# Nanobody substitutions against an AraC/XylS-type helix-turn-helix protein

A loop tyrosine, the second of an adjacent pair, marked the site addressed by a 114-residue nanobody on an HTH araC/xylS-type domain-containing protein from Bacteroidota. All structures were modelled, and every statement about binding was a prediction from the modelled interface, not a measurement.

Target sequence: MTYYQHIVLNLHRRLYPNEDIRARIIQAKRYIDRHYYLALSLDKMASEVFLSKFHFIRIYRKYYGKTPYAYLKEVRLARAKELLRSGMPIKDVCYAVGFDSIPSFTRLYKEWTGTSPGKQMSNSG

Starting nanobody: QVQLVESGGGLVQVGGSLRLSCVVSGSTIKYLPVGWYRQAPGKRREMVADIGPLGDIYYAGSVKGRFTISRDNAKKTSYLQMNNVKPEDTGVYYCRLIYRKAYWGQGTQVTVSS

Co-folded model of the target and the binder:
Amino acid sequence: MTYYQHIVLNLHRRLYPNEDIRARIIQAKRYIDRHYYLALSLDKMASEVFLSKFHFIRIYRKYYGKTPYAYLKEVRLARAKELLRSGMPIKDVCYAVGFDSIPSFTRLYKEWTGTSPGKQMSNSG
Amino acid sequence: QVQLVESGGGLVQVGGSLRLSCVVSGSTIKYLPVGWYRQAPGKRREMVADIGPLGDIYYAGSVKGRFTISRDNAKKTSYLQMNNVKPEDTGVYYCRLIYRKAYWGQGTQVTVSS
């Protein structure tokens, strides 16, 4: 990187600070995508991208149209669908993707897919 | 009850290799998320490598290409192969299993010397 390229890059950062915030929010989504099966708190997610909890929730919703927690639930349900197709028992799927309540998982899964986890398993072969 | 025991830590020279093992008792490890974390002095515990429930593998950027996570389901053992180690790899290494909740081992010390 030449001296002039370095100067231009630093000036761009000073003039367009919102691009740093966009990069952090993209990183937050990647963090959720990769760590969905862990016990993720809003504090942990926000700290991963160097934002306060309040700013993190507000900016995440502004950029993605949903809260970080709502997105986490969707990722978990999508991964659960893949595991149910592999024949993994419903109880094990629920806990493997990070839910802590089988009744809540079952309800959310049916709301999200239109099909209960039990019917999903009996229809897959 | 679920228990995790790490082994294989010790002193290793810069550029060298070390293999950590984590033996799990009281549970299978097949289809369960397993991972390796580390904690350097004065720093927070950070993820090093992880295997998710679908078998997808993630590495921290600082170790990608140098470390390899694997498991042997029959032996209920997770491995972390550490190659081309650097001084910044020094720390206590912990294995973690997710089975309803997170279970952690006691940790094994890795010290990288010049």

Residues were numbered sequentially along each chain, without an antibody scheme. In the starting model, binder Pro33 (CDR1) and Asp50 and Pro53 (CDR2) surrounded that tyrosine, target Tyr37, while CDR3 reached target Leu38 and Tyr95. Each mutant was built on, and compared with, the best nanobody so far, termed the template.

## D50S + D56E

With the starting design as the baseline, D50S + D56E was predicted to raise affinity greatly. In CDR2, Ser50 kept the hydrogen bond that Asp50 had made to target Tyr37, though not its packing. Asp56 had lacked a steady partner, whereas the longer Glu56 hydrogen-bonded to target Tyr36 and lay against both tyrosines. Binder Tyr31 gained target Leu83 and Ser86, and binder Pro33 gained Ala96, while binder Tyr58 left Arg34. The added reach at 56 plausibly helped, but the substitutions were not separated here. This mutant became the template.

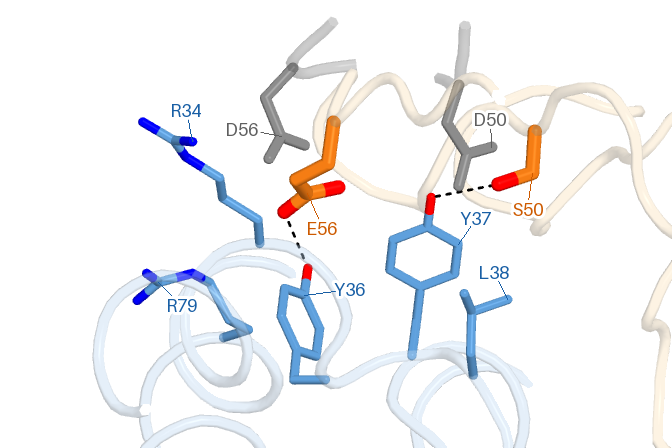
D50S + D56E near target Tyr36 and Tyr37, with old side chains gray, new ones orange and target residues blue. These views use one predicted model apiece and draw its polar contacts as dashes; the description keeps to bonds found in a majority of the models.

## L54S

With L54S, the modelled binder held the target less firmly. Leu54 in CDR2 had rested against target Arg79, Glu82 and Leu83, whereas serine only grazed Tyr36 and Arg79. A small polar group probably could not cover the leucine and the aliphatic stems of the charged residues. The template was retained.

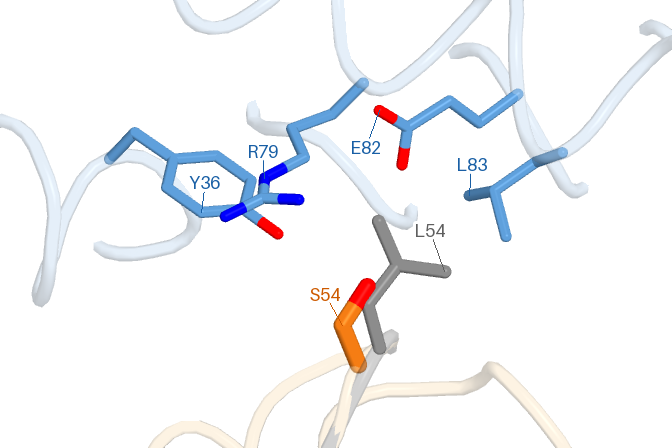
L54S with target Tyr36, Arg79, Glu82 and Leu83.

## E56N

Following E56N, the binder was expected to bind less tightly. Asn56 gave up the hydrogen bond to target Tyr36 and the packing on both tyrosines. It instead lay against target Arg34 and formed hydrogen bonds involving backbone with Arg34 and Tyr37. These apparently did not make up for glutamate's reach, and Glu56 stayed.

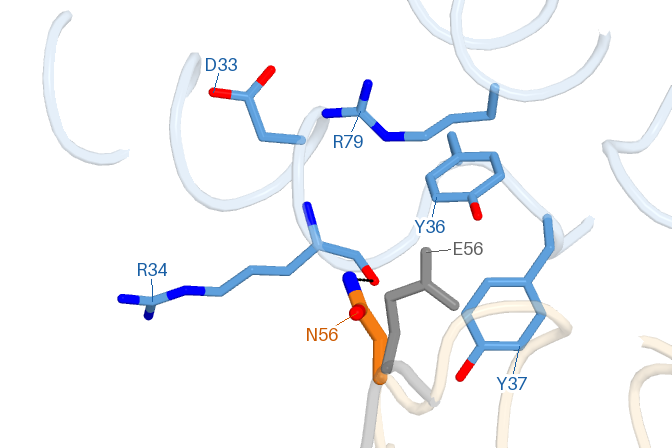
E56N with target Arg34, Tyr36 and Tyr37.

## I51L + L54D

Relative to the template, I51L + L54D lowered predicted affinity sharply. No reliable complex was obtained, so the new contacts were unknown. Binder Ile51 had only brushed target Tyr37, but Leu54 had been well packed. A carboxylate beside target Glu82 and Leu83 was the likelier cause, although I51L was not tested alone. Neither was kept.

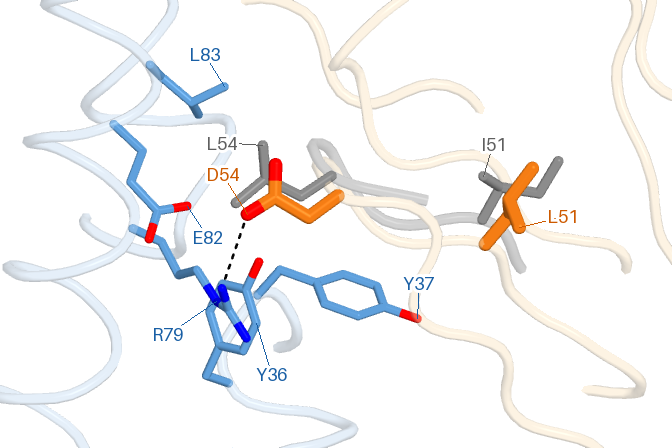
I51L + L54D with target Tyr37, Arg79, Glu82 and Leu83.

## L54G

With L54G, the binder was predicted to hold the target less firmly. Glycine made only glancing contact with target Tyr36 and Arg79, and neighboring binder Pro53 lost target Leu83. As with serine, the missing hydrophobic bulk seemed responsible, and Leu54 remained.

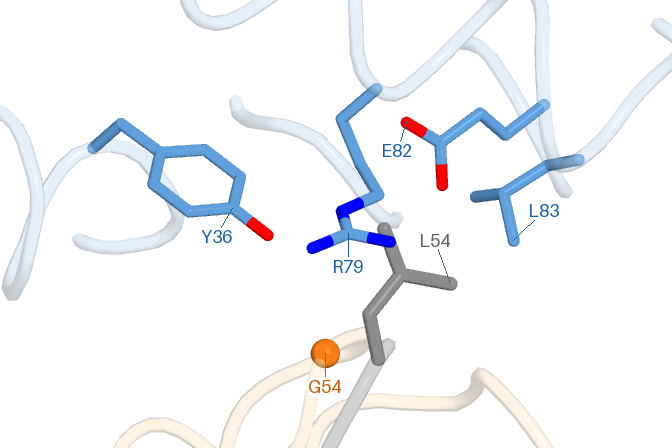
L54G with target Tyr36, Arg79, Glu82 and Leu83.

## I51E + E56K

Following I51E + E56K, the binder was expected to bind far less tightly. Position 51 remained marginal to target Tyr37, while Lys56 found no steady partner in place of the tyrosine pair. Binder Met47 lost target Leu38, and binder Tyr58 moved from His35 to Arg34. Lysine cannot accept a hydrogen bond as glutamate does, which may have mattered, but I51E could also have contributed. The pair was discarded.

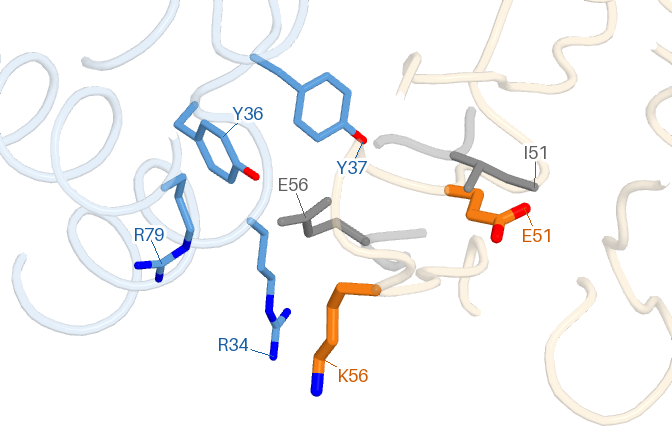
I51E + E56K with target Arg34, Tyr36, Tyr37 and Arg79.

## S50F + Y99R

Against the template, S50F + Y99R caused a large fall in predicted affinity, and the mutant could not be placed with confidence. Phenylalanine removed the hydroxyl that had bonded to target Tyr37 and added considerable bulk. Arginine replaced a CDR3 ring that had rested on target Asp92. Either could have disrupted the interface, and neither was adopted.

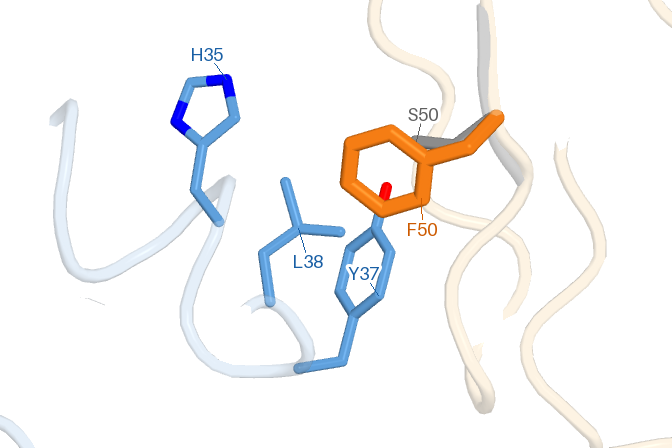
S50F, overlaid on the template's pose, with target His35, Tyr37 and Leu38.

## I51Q

With I51Q, the modelled binder held the target about as firmly as before. Glutamine, like isoleucine, scarcely met target Tyr37, suggesting that this CDR2 side chain contributed little directly. The template kept Ile51.

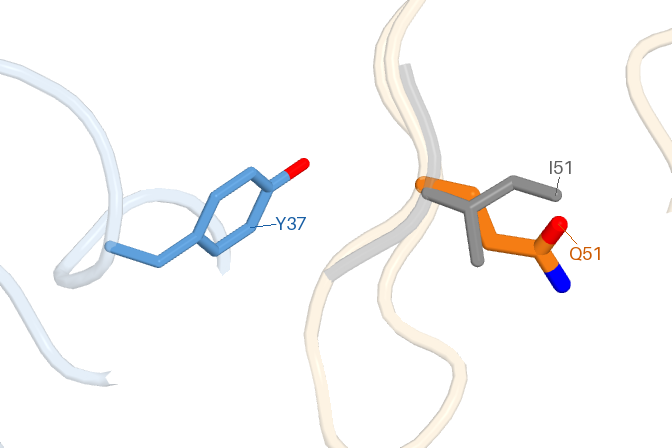
I51Q with target Tyr37.

## S50Y

Following S50Y, the binder was expected to bind far less tightly, and no dependable pose emerged. Tyrosine has a hydroxyl, but carries it much farther from the backbone than the serine that had bonded to target Tyr37. Together with the phenylalanine mutant, this suggested too little room for a ring at position 50. Ser50 was retained.

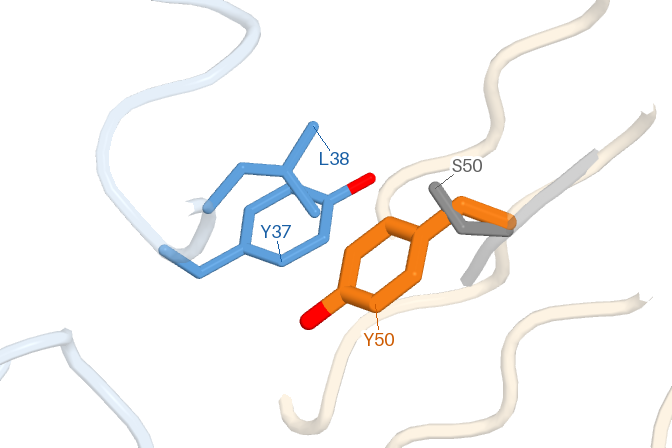
S50Y, overlaid on the template's pose, with target Tyr37 and Leu38.

## P53L

With the template as the baseline, P53L lowered predicted affinity greatly and left the binding geometry unresolved. Pro53 in CDR2 had nestled among target Tyr36, Tyr37, Leu83 and Ala96. Leucine, though hydrophobic, may have been too large for this hollow, or may have freed a loop that proline had restrained. It was not carried forward.

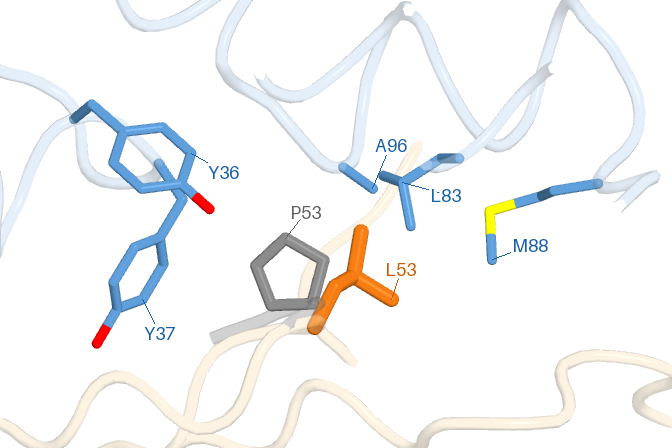
P53L with target Tyr36, Tyr37, Leu83 and Ala96.

## R96Y

With R96Y, the binder was predicted to hold the target much less firmly. Arg96 in CDR3 had made no steady target contact, and tyrosine only skimmed target Leu38, while binder Tyr31 lost target Ser86. These small changes did not explain the size of the effect. Arg96 stayed.

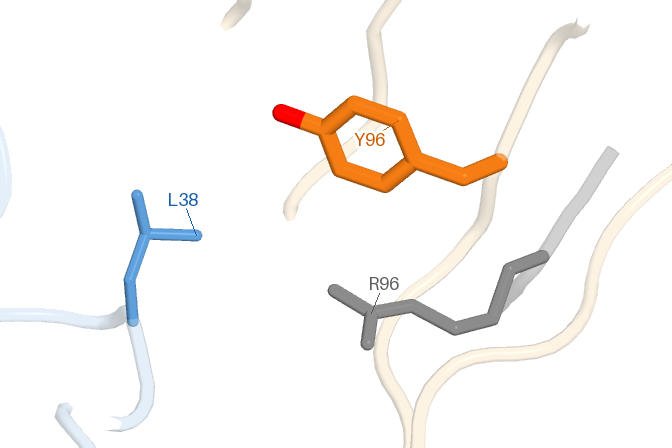
R96Y with target Leu38.

## P33I

Following P33I, the binder was expected to bind less tightly. Isoleucine at this CDR1 position lay against target Tyr37 and Ala96, just as proline had, so the contacts offered no explanation. Proline's restraint of the backbone may have mattered, and the template was unchanged.

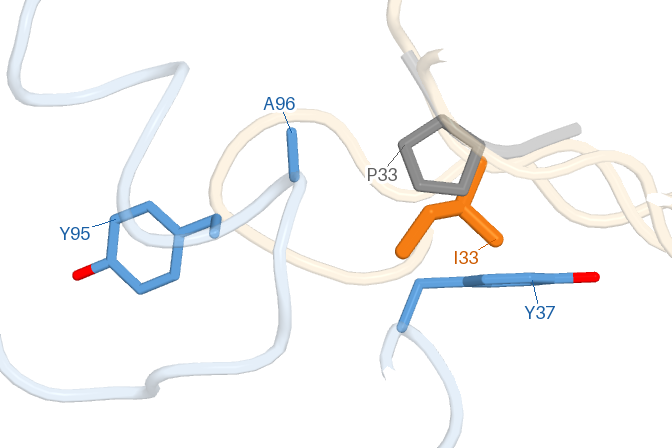
P33I with target Tyr37, Tyr95 and Ala96.

## Y31N

Relative to the template, Y31N raised predicted affinity. Tyr31 in CDR1 had lain against target Leu83, Ser86 and Met88, and asparagine kept Leu83 and Met88 while releasing Ser86. No new contact accounted for the gain, though a compact polar side chain may have fitted this spot more easily. This mutant became the template.

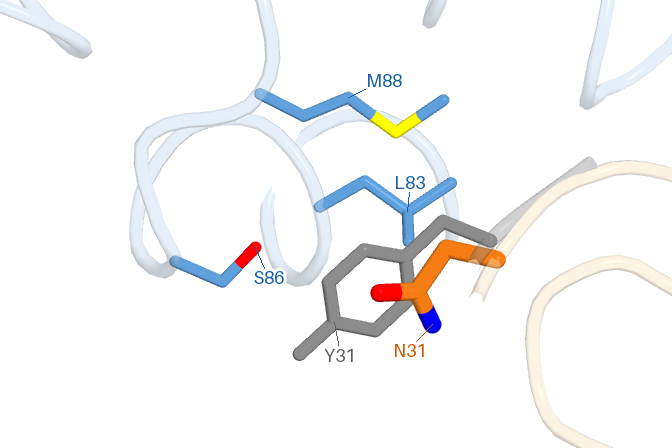
Y31N with target Leu83, Ser86 and Met88.

## L54A + Y99F

With L54A + Y99F, the modelled binder held the target far less firmly. Ala54 retained target Arg79 but lost Glu82 and Leu83. Phe99, lacking the hydroxyl, no longer packed on target Asp92 and only brushed it and Tyr95. Binder Pro53, Ile98 and Arg100 lost target Leu83, Tyr95 and Lys91, respectively, although binder Leu32 gained Met88. Both CDR2 and CDR3 thus appeared to loosen, and the cost could not be assigned to one substitution. Neither was kept.

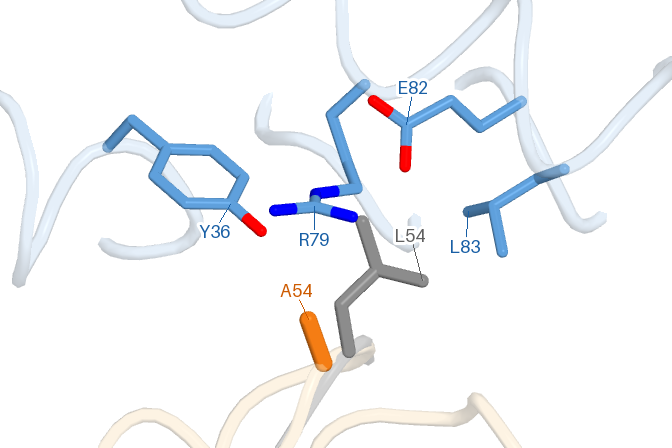
L54A with target Tyr36, Arg79, Glu82 and Leu83.

## P53K

Following P53K, the binder was expected to bind far less tightly, and its position on the target was uncertain. A long, charged side chain was probably ill suited to the hollow formed by target Tyr36, Tyr37, Leu83 and Ala96. As with leucine, excess size or lost rigidity could also have been responsible. Pro53 remained.

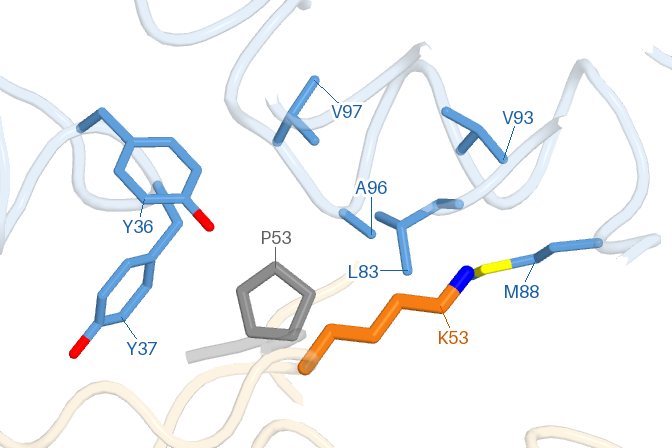
P53K, overlaid on the template's pose, with target Tyr36, Tyr37, Leu83 and Ala96.

## N31L + E56D

Against the template, N31L + E56D lowered predicted affinity. Leu31 lost the packing on target Leu83 and Met88, merely grazing Ser86 and Met88. Asp56 behaved much like asparagine, leaving target Tyr36 for Arg34 and a backbone hydrogen bond with Tyr37. CDR3 also changed partners: Ile98 moved from target Tyr95 to Leu38, Tyr99 from Asp92 to Tyr95, and Arg100 from Lys91 to a hydrogen bond with the backbone of target Asp100. Either substitution could have been responsible, and both were dropped.

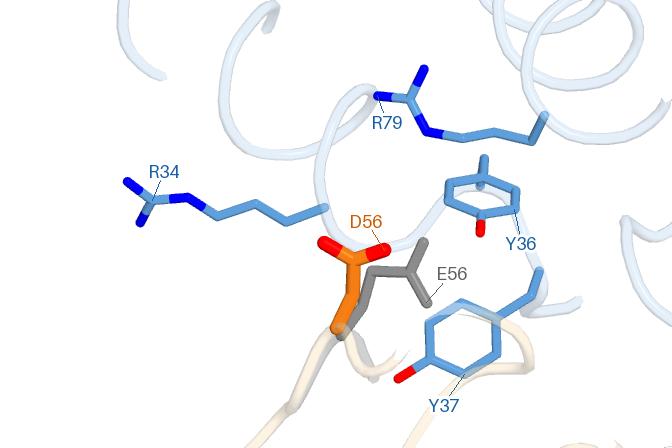
E56D with target Arg34, Tyr36, Tyr37 and Arg79.

## L32T + G52S

With L32T + G52S, the binder was predicted to hold the target much less firmly. Thr32 in CDR1 lost leucine's faint contact with target Met88, while Ser52 in CDR2 pressed on Tyr37, which glycine had only skirted. The pose shifted, with binder Pro53 leaving both target tyrosines and binder Asn31 exchanging Leu83 for a hydrogen bond and packing with Asp92. Binder Glu56 formed a salt bridge with target Arg79. The added side chain at 52 may have displaced the loop, although it was not tested alone. The template was retained.

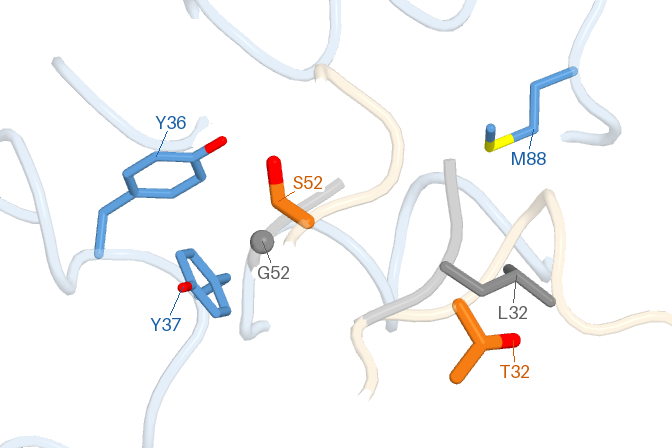
L32T + G52S with target Tyr36, Tyr37 and Met88.

## L54M

Following L54M, the binder was expected to bind less tightly. Methionine reached target Arg79, Glu82 and Leu83 as leucine had, although binder Ile98 lost target Tyr95. Hydrophobic bulk alone therefore seemed insufficient, and leucine's branched, less flexible shape may have fitted better. Leu54 stayed.

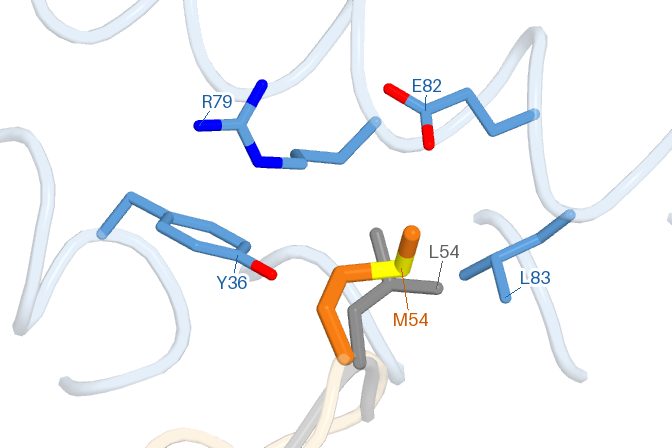
L54M with target Tyr36, Arg79, Glu82 and Leu83.

## E56D + K101R

With the template as the baseline, E56D + K101R lowered predicted affinity. Asp56 lost the hydrogen bond to target Tyr36 and hardly reached either tyrosine. Neither lysine nor arginine at CDR3 position 101 made steady contact. The shortened acid was thus the likelier cause, consistent with E56N, and the pair was not adopted.

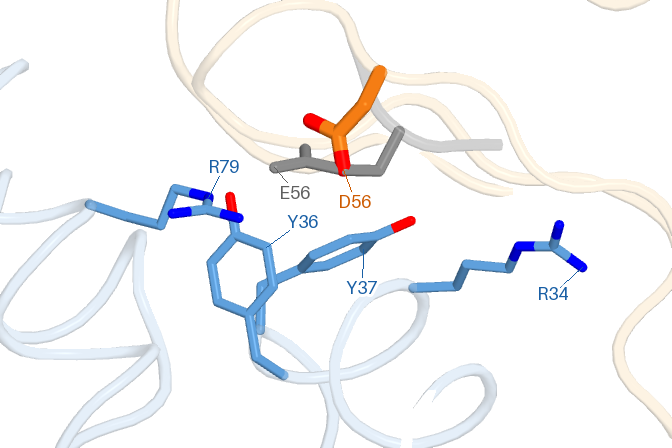
E56D with target Arg34, Tyr36, Tyr37 and Arg79.

## The selected design and the target's preferences

The best design carried Y31N + D50S + D56E. It had a confidently modelled interface and was predicted to bind far more tightly than the starting nanobody.

Final nanobody: QVQLVESGGGLVQVGGSLRLSCVVSGSTIKNLPVGWYRQAPGKRREMVASIGPLGEIYYAGSVKGRFTISRDNAKKTSYLQMNNVKPEDTGVYYCRLIYRKAYWGQGTQVTVSS

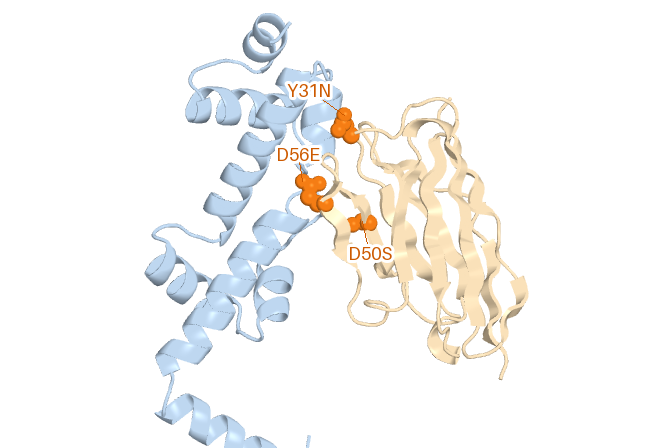
The final complex, with the target pale blue, the binder pale orange and side chains that differ from the start as orange spheres.

The predictions favored an interface built around target Tyr36 and Tyr37, carried mainly by CDR2. They favored a small hydrogen-bonding serine at binder position 50, proline in the hollow at 53, leucine over target Arg79, Glu82 and Leu83 at 54, and a glutamate long enough to reach Tyr36 at 56. In CDR1, they preferred asparagine to tyrosine at 31, against target Leu83 and Met88, and proline to isoleucine at 33.

The selected model also placed binder Met47 and Tyr58 on target Leu38, Ile98 on Tyr95, and Tyr99 on Asp92. Binder Arg100 formed a salt bridge with Asp92 despite the like charge of nearby target Lys91. None of these positions was varied alone, so their requirements remained open, while position 51 tolerated glutamine.

The predictions disfavored aromatic rings at 50, larger side chains at 53, small residues or methionine at 54, shorter side chains at 56, and tyrosine in place of Arg96. On the weaker evidence of paired substitutions, they also argued against an acid at 54, lysine at 56 and a side chain at Gly52.